The binder covers a patch on gamma-glutamylaminecyclotransferase isoform X1 from Myxine glutinosa, where two target helices and a loop present a mix of hydrophobic side chains, polar groups and exposed backbone. The target sequence may be just one domain of the protein.

Target: MDSTQDTMDLVFVYGTLKTSQPNHNVLEKEIGKAEFVGNARTVLQFPLVIRGKYNIPYLLNSPGRGHQIFGEVYRVDHAMLTTLDHFEGVPTHYQRRSITVEMDDGPVLVEATHQGAHHLSKCYSYMTDTFSEEDLALPYIDKYDSNSTTSGLRYIRHHERQSDGK

Starting design, a helical minibinder of 85 residues: MSEEYLKMSLEQLAGAVGYLLFLLQEEAEEAPPEEEDKELIKKYKELRPLASKERLREMAEELKKRIEIVKKRREEAERRKKEQQ

All structures and binding effects here are computed, and none has been measured. Each trial mutates the parent, the best design so far, and is compared with it.

At the start, the binder's second helix lies across the patch. Its Glu11, Ala16 and Tyr19 meet the target helix running from His78 to Phe87, while its Phe22, Glu26 and Glu29 meet the target stretch from Asn25 to Ile31. Lys45 and Arg48 add hydrogen bonds from the binder's third helix.

## Trial 1: Position 22

Does Phe22 to Ile improve or worsen binding? It worsens predicted binding greatly. The binder's phenylalanine rests against the target's Asn25, Val26, Lys29 and Ile31, and with isoleucine no reliable complex emerges. A shorter, branched side chain probably cannot cover the same surface as the flat ring. The starting design remains the parent.

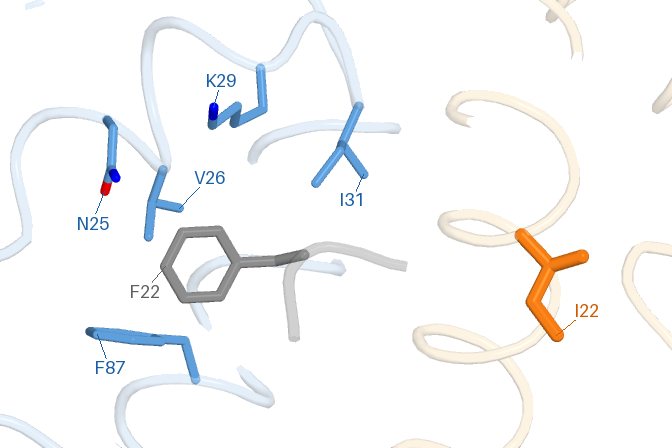
Phe22 to Ile, laid onto the parent's pose near target Asn25, Val26, Lys29 and Ile31, with the old side chain gray, the new one orange and target residues blue. Here and below, any dashes link polar atoms that lie close in one sampled model; the text follows the consensus of the predictions, so the two can differ.

## Trial 2: Positions 29 and 48

True or false: with Glu29 to His and Arg48 to Leu, the binder no longer binds as well as the parent. True, it is predicted to bind less well, and both mutations are dropped.

The binder's Glu29 forms a salt bridge with target Lys29. Its Arg48 hydrogen-bonds to target Thr82 and Thr83 and to the backbone of Ile31 and Ala79. Histidine lacks the negative charge, and leucine's side chain cannot make hydrogen bonds. The variant's placement is uncertain, and the loss cannot be pinned on either mutation alone.

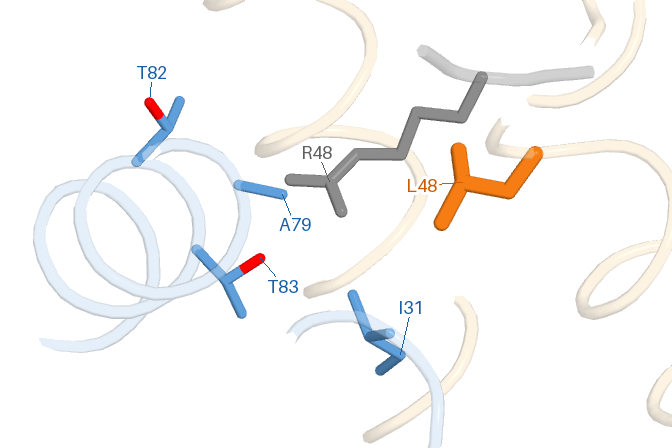
Arg48 to Leu, with target Ile31, Ala79, Thr82 and Thr83.

## Trial 3: Position 16

Is the Ala16 to Tyr variant worth synthesizing for tighter binding? No, it is expected to bind worse. The binder's alanine, on the second helix, fits against target His86, whereas the tyrosine variant finds no dependable pose. There may be too little room for a large ring, and alanine stays.

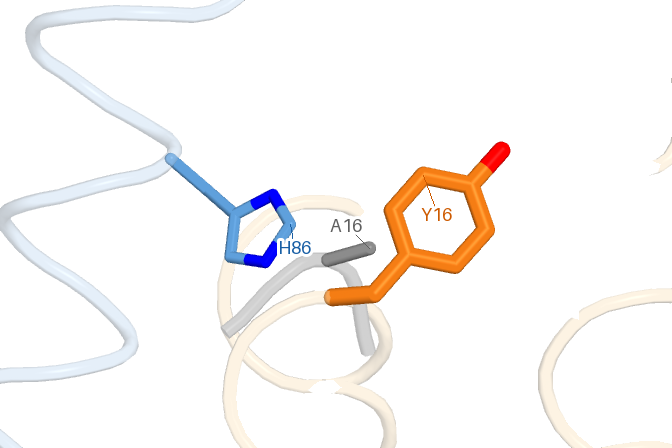
Ala16 to Tyr, beside target His86.

## Trial 4: Position 53

True or false: Lys53 to Ala strengthens binding. True, predicted binding improves, and this variant becomes the parent.

Position 53 lies in the binder's fourth helix, and neither side chain keeps contact with the target. Elsewhere, the binder's Gln25 gains a hydrogen bond to the backbone of target Lys29. Alanine favors helices and might subtly adjust the bundle, but the contacts give no direct explanation.

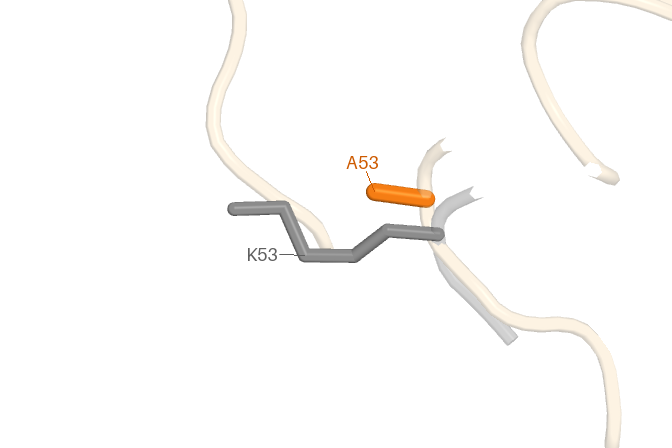
Lys53 to Ala, with no target residue near enough to draw.

## Trial 5: Position 14

Does Ala14 to Gln help or hurt binding? It helps in the prediction, and the mutation is carried forward. The alanine, on the binder's second helix, only grazes target Thr82, while glutamine brushes both Thr82 and His78. A longer polar side chain plausibly suits this polar part of the target helix, although such light contacts explain the gain only in part.

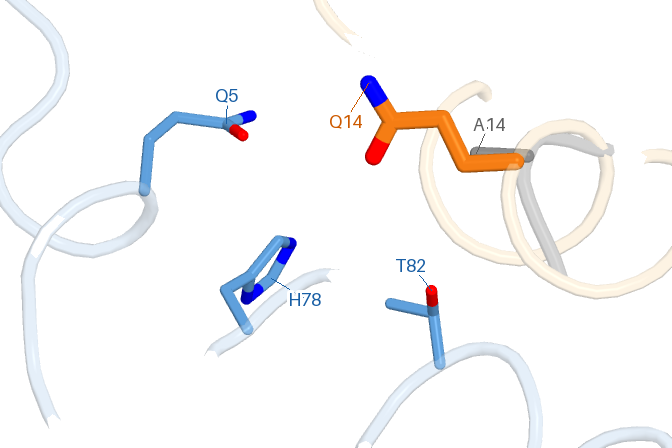
Ala14 to Gln, with target Gln5, His78 and Thr82.

## Trial 6: Position 22

True or false: with Phe22 to Ile, the binder no longer binds as well as the current parent. True, its computed binding is far weaker, and phenylalanine stays.

This time there is a pose to inspect. Isoleucine still touches target Val26, Lys29 and Ile31 but misses Asn25. The binder's Leu21 and Lys45 now also lean on target Ile31, which apparently does not make up for the missing ring.

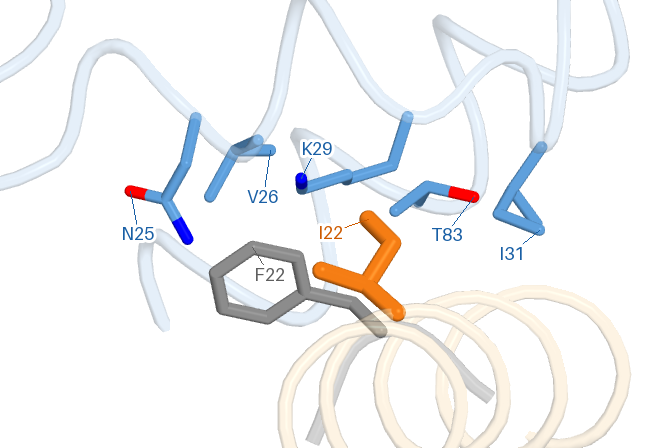
Phe22 to Ile, with target Asn25, Val26, Lys29, Ile31 and Thr83.

## Trial 7: Position 14

Would Gln14 to Thr be worth making for tighter binding? No, it is predicted to bind worse, so glutamine is kept. Threonine retains the faint contact with target Thr82 but loses the one with His78. Like alanine, it is short, which suggests that reach matters here and polarity alone is not enough.

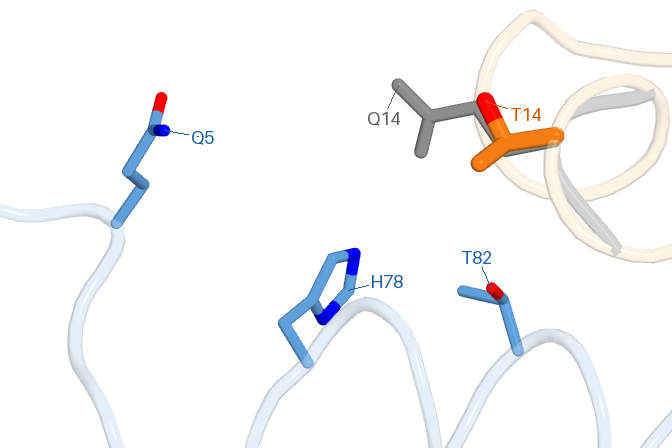
Gln14 to Thr, with target Gln5, His78 and Thr82.

## Trial 8: Position 22

True or false: Phe22 to Met strengthens binding. False; modelled binding gets much weaker, and the parent stands. Methionine, like isoleucine, reaches target Val26, Lys29 and Ile31 but not Asn25. Since both a flexible and a branched hydrophobic side chain fall short, the site seems to favor the breadth and rigidity of an aromatic ring.

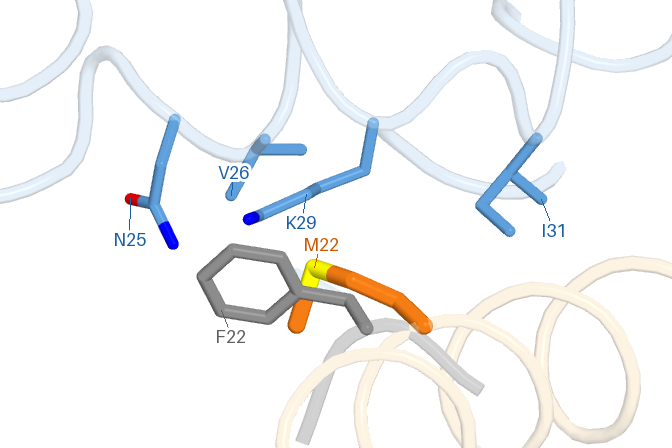
Phe22 to Met, with target Asn25, Val26, Lys29 and Ile31.

## Trial 9: Position 22

Does Phe22 to Glu tighten or loosen the binder's hold on the target? It is predicted to loosen it greatly, and the mutation is discarded. The binder adopts a different pose, in which the glutamate has none of the ring's contacts and merely skims target Ser98 and Lys122. Burying a charge against target Val26 and Ile31 would probably be costly, even with Lys29 nearby.

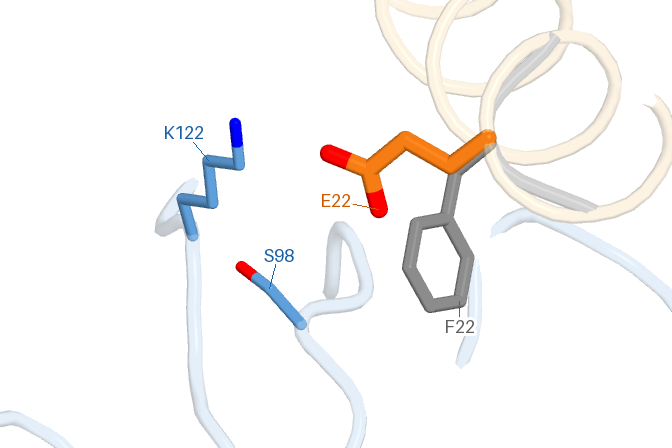
Phe22 to Glu, with the old binder laid onto the new pose near target Ser98 and Lys122.

## Trial 10: Position 48

True or false: with Arg48 to Tyr, the binder no longer binds as well as the parent. True, it is expected to bind less well, and arginine stays.

The arginine lies against target Ala79 while hydrogen-bonding to Thr82, Thr83 and the backbone of Ile31 and Ala79. Tyrosine only leans on Ile31. Its single hydroxyl is probably a poor substitute for a guanidinium group, whose several donors can link the target's loop and helix at once.

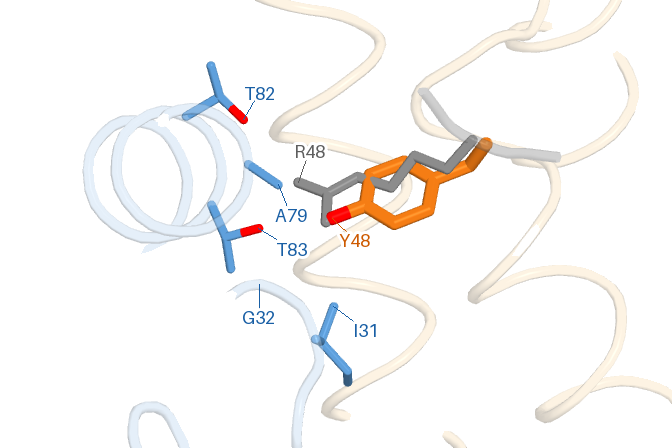
Arg48 to Tyr, with target Ile31, Gly32, Ala79, Thr82 and Thr83.

## Trial 11: Position 29

If tighter binding is the goal, is Glu29 to Tyr worth synthesizing? No, the prediction is weaker binding, and the parent is unchanged. The binder's glutamate pairs with the positive charge of target Lys29, while the neutral tyrosine holds no lasting contact. Losing that salt bridge is the likely cost.

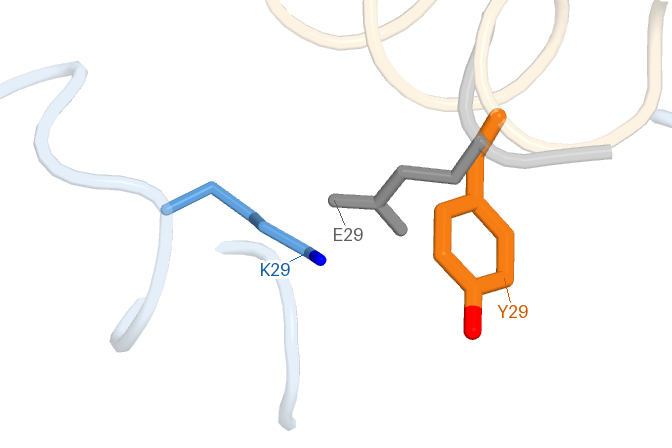
Glu29 to Tyr, beside target Lys29.

## Trial 12: Position 48

True or false: Arg48 to Ala strengthens binding. False; predicted binding drops sharply, and the mutation is dropped. A methyl group can supply none of arginine's hydrogen bonds to the target's loop and helix, and no trustworthy pose is found. Tyrosine may have cost less because it at least kept some contact with target Ile31.

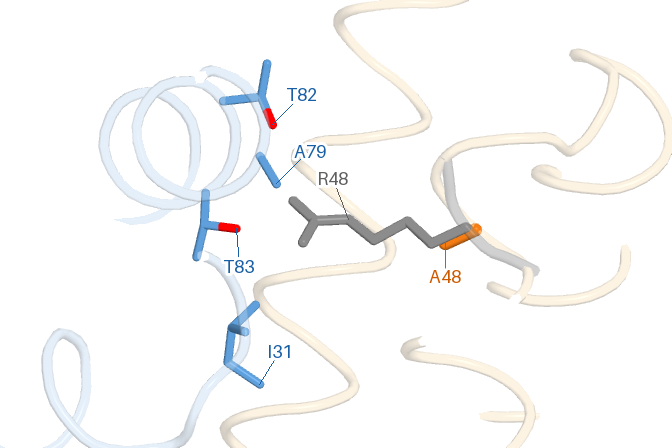
Arg48 to Ala, laid onto the parent's pose near target Ile31, Ala79, Thr82 and Thr83.

## Trial 13: Positions 11 and 84

Do Glu11 to Tyr and Gln84 to Glu together improve or worsen binding? They improve computed binding, and both pass into the new parent.

In the outgoing parent, Glu11 on the second helix rests against target His78. Tyrosine spreads over His78, Thr82 and Asp85 and hydrogen-bonds to Asp85, an acidic residue better matched by a hydroxyl than by another acid. The binder's Gln14 also gains a hydrogen bond to His78 and firmer contact with Thr82.

Position 84, at the end of the binder's fourth helix, has no persistent target contact before or after. The visible gains cluster around Tyr11, but neither mutation is tested alone, so the credit belongs to the pair.

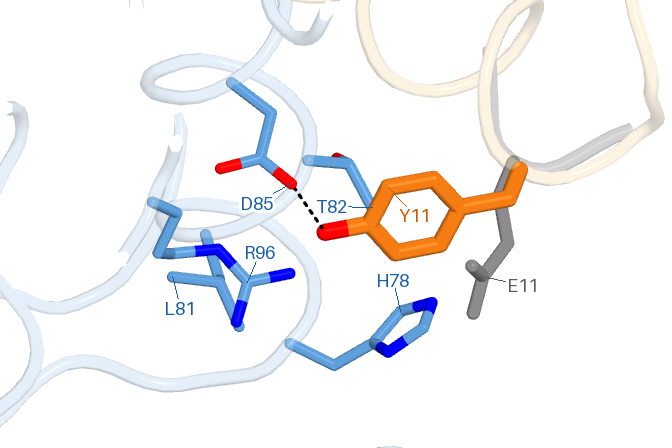
Glu11 to Tyr, with target His78, Leu81, Thr82, Asp85 and Arg96.

## Trial 14: Position 22

True or false: with Phe22 to Ile, the binder no longer binds as well as this new parent. True, it is predicted to bind far less well, and phenylalanine is retained.

Isoleucine again keeps target Val26, Lys29 and Ile31 but loses Asn25, and the binder's Leu21 and Lys45 again settle against Ile31. A salt bridge that the parent makes between binder Glu26 and target Lys29 also disappears. The added contacts at the other end of the helix do not seem to make the ring dispensable.

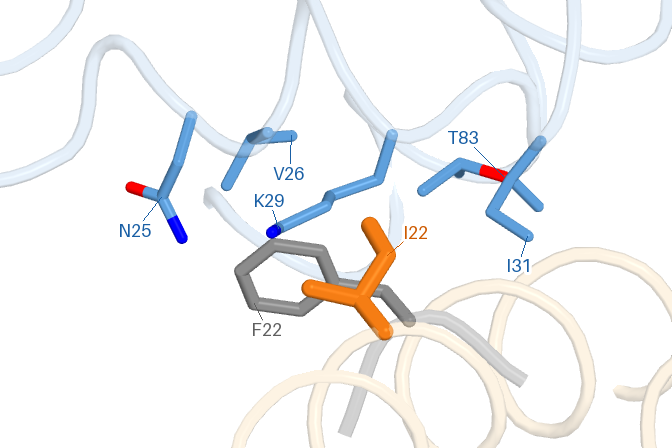
Phe22 to Ile, with target Asn25, Val26, Lys29, Ile31 and Thr83.

## Trial 15: Positions 22 and 47

Is a variant with Phe22 to Ile and Leu47 to Asn worth synthesizing for tighter binding? No, it is expected to bind much worse, and neither mutation is kept.

The ring that spans target Asn25, Val26, Lys29 and Ile31 is gone, and the binder cannot be placed with confidence. Leu47, on the binder's third helix, has no regular contact with the target. Asparagine there might unsettle the helix, but Phe22 to Ile alone already causes a large predicted loss, so its share is unknown.

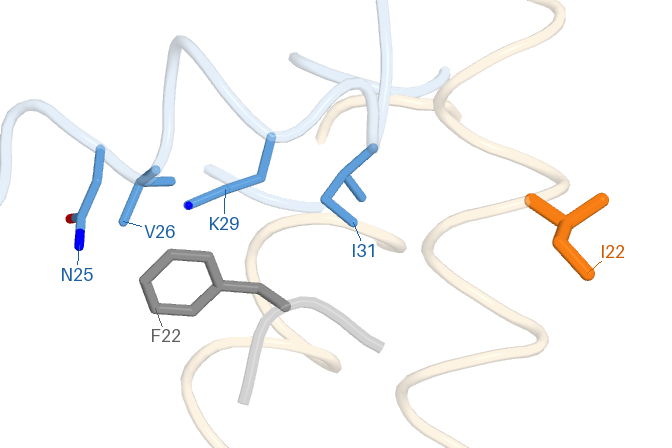
Phe22 to Ile, laid onto the parent's pose near target Asn25, Val26, Lys29 and Ile31.

## Trial 16: Position 48

True or false: Arg48 to Tyr strengthens binding in the current parent. False; modelled binding weakens, and arginine stays.

Tyrosine again trades the hydrogen-bond network for contact with target Ile31. The binder's Leu21 and Lys45 gain contact with Ile31 too, and its Gln25 with Lys29. However, its Ala16 leaves target His86 and its Phe22 leaves Ile31. This reshuffling suggests that arginine also helps seat the rest of the interface.

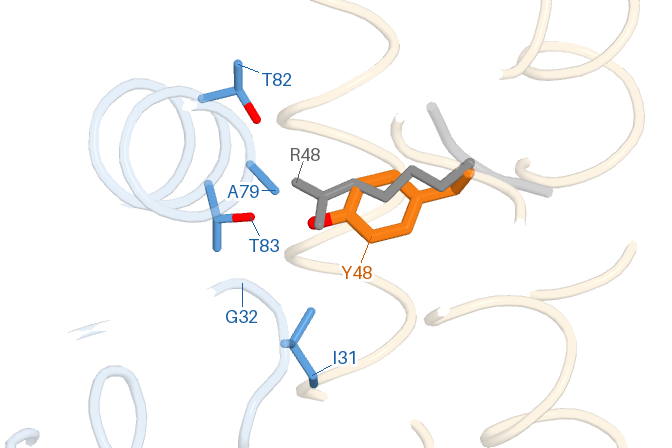
Arg48 to Tyr, with target Ile31, Gly32, Ala79, Thr82 and Thr83.

## Trial 17: Position 4

Does Glu4 to Lys improve or worsen binding? It worsens predicted binding greatly and is not kept. Glu4 sits in the binder's first helix without sustained target contact, yet the lysine variant yields no reliable complex. The contacts do not explain this. Reversing a charge near the start of a helix could disturb the binder itself, but that is conjecture.

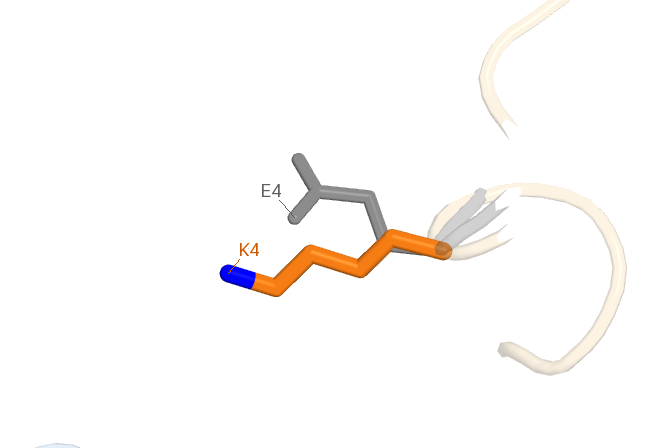
Glu4 to Lys, laid onto the parent's pose, with no target residue near enough to draw.

## What this target favors

The best design overall comes from trial 13 and carries Glu11 to Tyr, Ala14 to Gln, Lys53 to Ala and Gln84 to Glu. It is predicted to bind far better than the starting design, with a confidently modelled interface.

Final design: MSEEYLKMSLYQLQGAVGYLLFLLQEEAEEAPPEEEDKELIKKYKELRPLASAERLREMAEELKKRIEIVKKRREEAERRKKEEQ

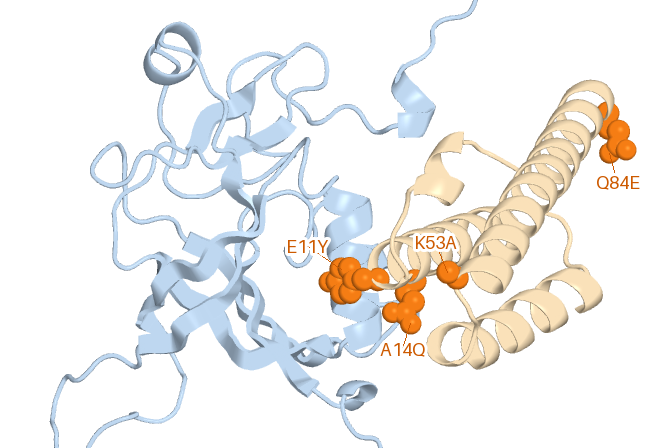
The whole final complex, with the target pale blue, the binder pale orange and the side chains that differ from the start as orange spheres.

The predictions favor two anchors on the binder. One is an aromatic ring at position 22, with phenylalanine covering target Asn25, Val26, Lys29 and Ile31. The other is arginine at position 48, donating hydrogen bonds to the target's Ile31 and Ala79 backbone and its Thr82 and Thr83.

Around them, the predictions favor an acid at binder position 29 to pair with target Lys29, a small side chain at 16 against His86, and a long polar one at 14 to reach His78 and Thr82. Tyrosine at 11 extends the interface to Asp85, though it is tested only alongside Glu84. The binder's Tyr19, against target His86 and Phe87, and its Gln25, Glu26 and Lys45, around target Asn25 and Lys29, also make contacts but are never varied.

The predictions argue against aliphatic or acidic replacements at 22, tyrosine or alanine at 48, a bulky ring at 16, a short side chain at 14, and giving up the charge at 29. Away from the interface, they favor alanine at 53 and glutamate over lysine at 4, so a position without target contacts should not be assumed free to change.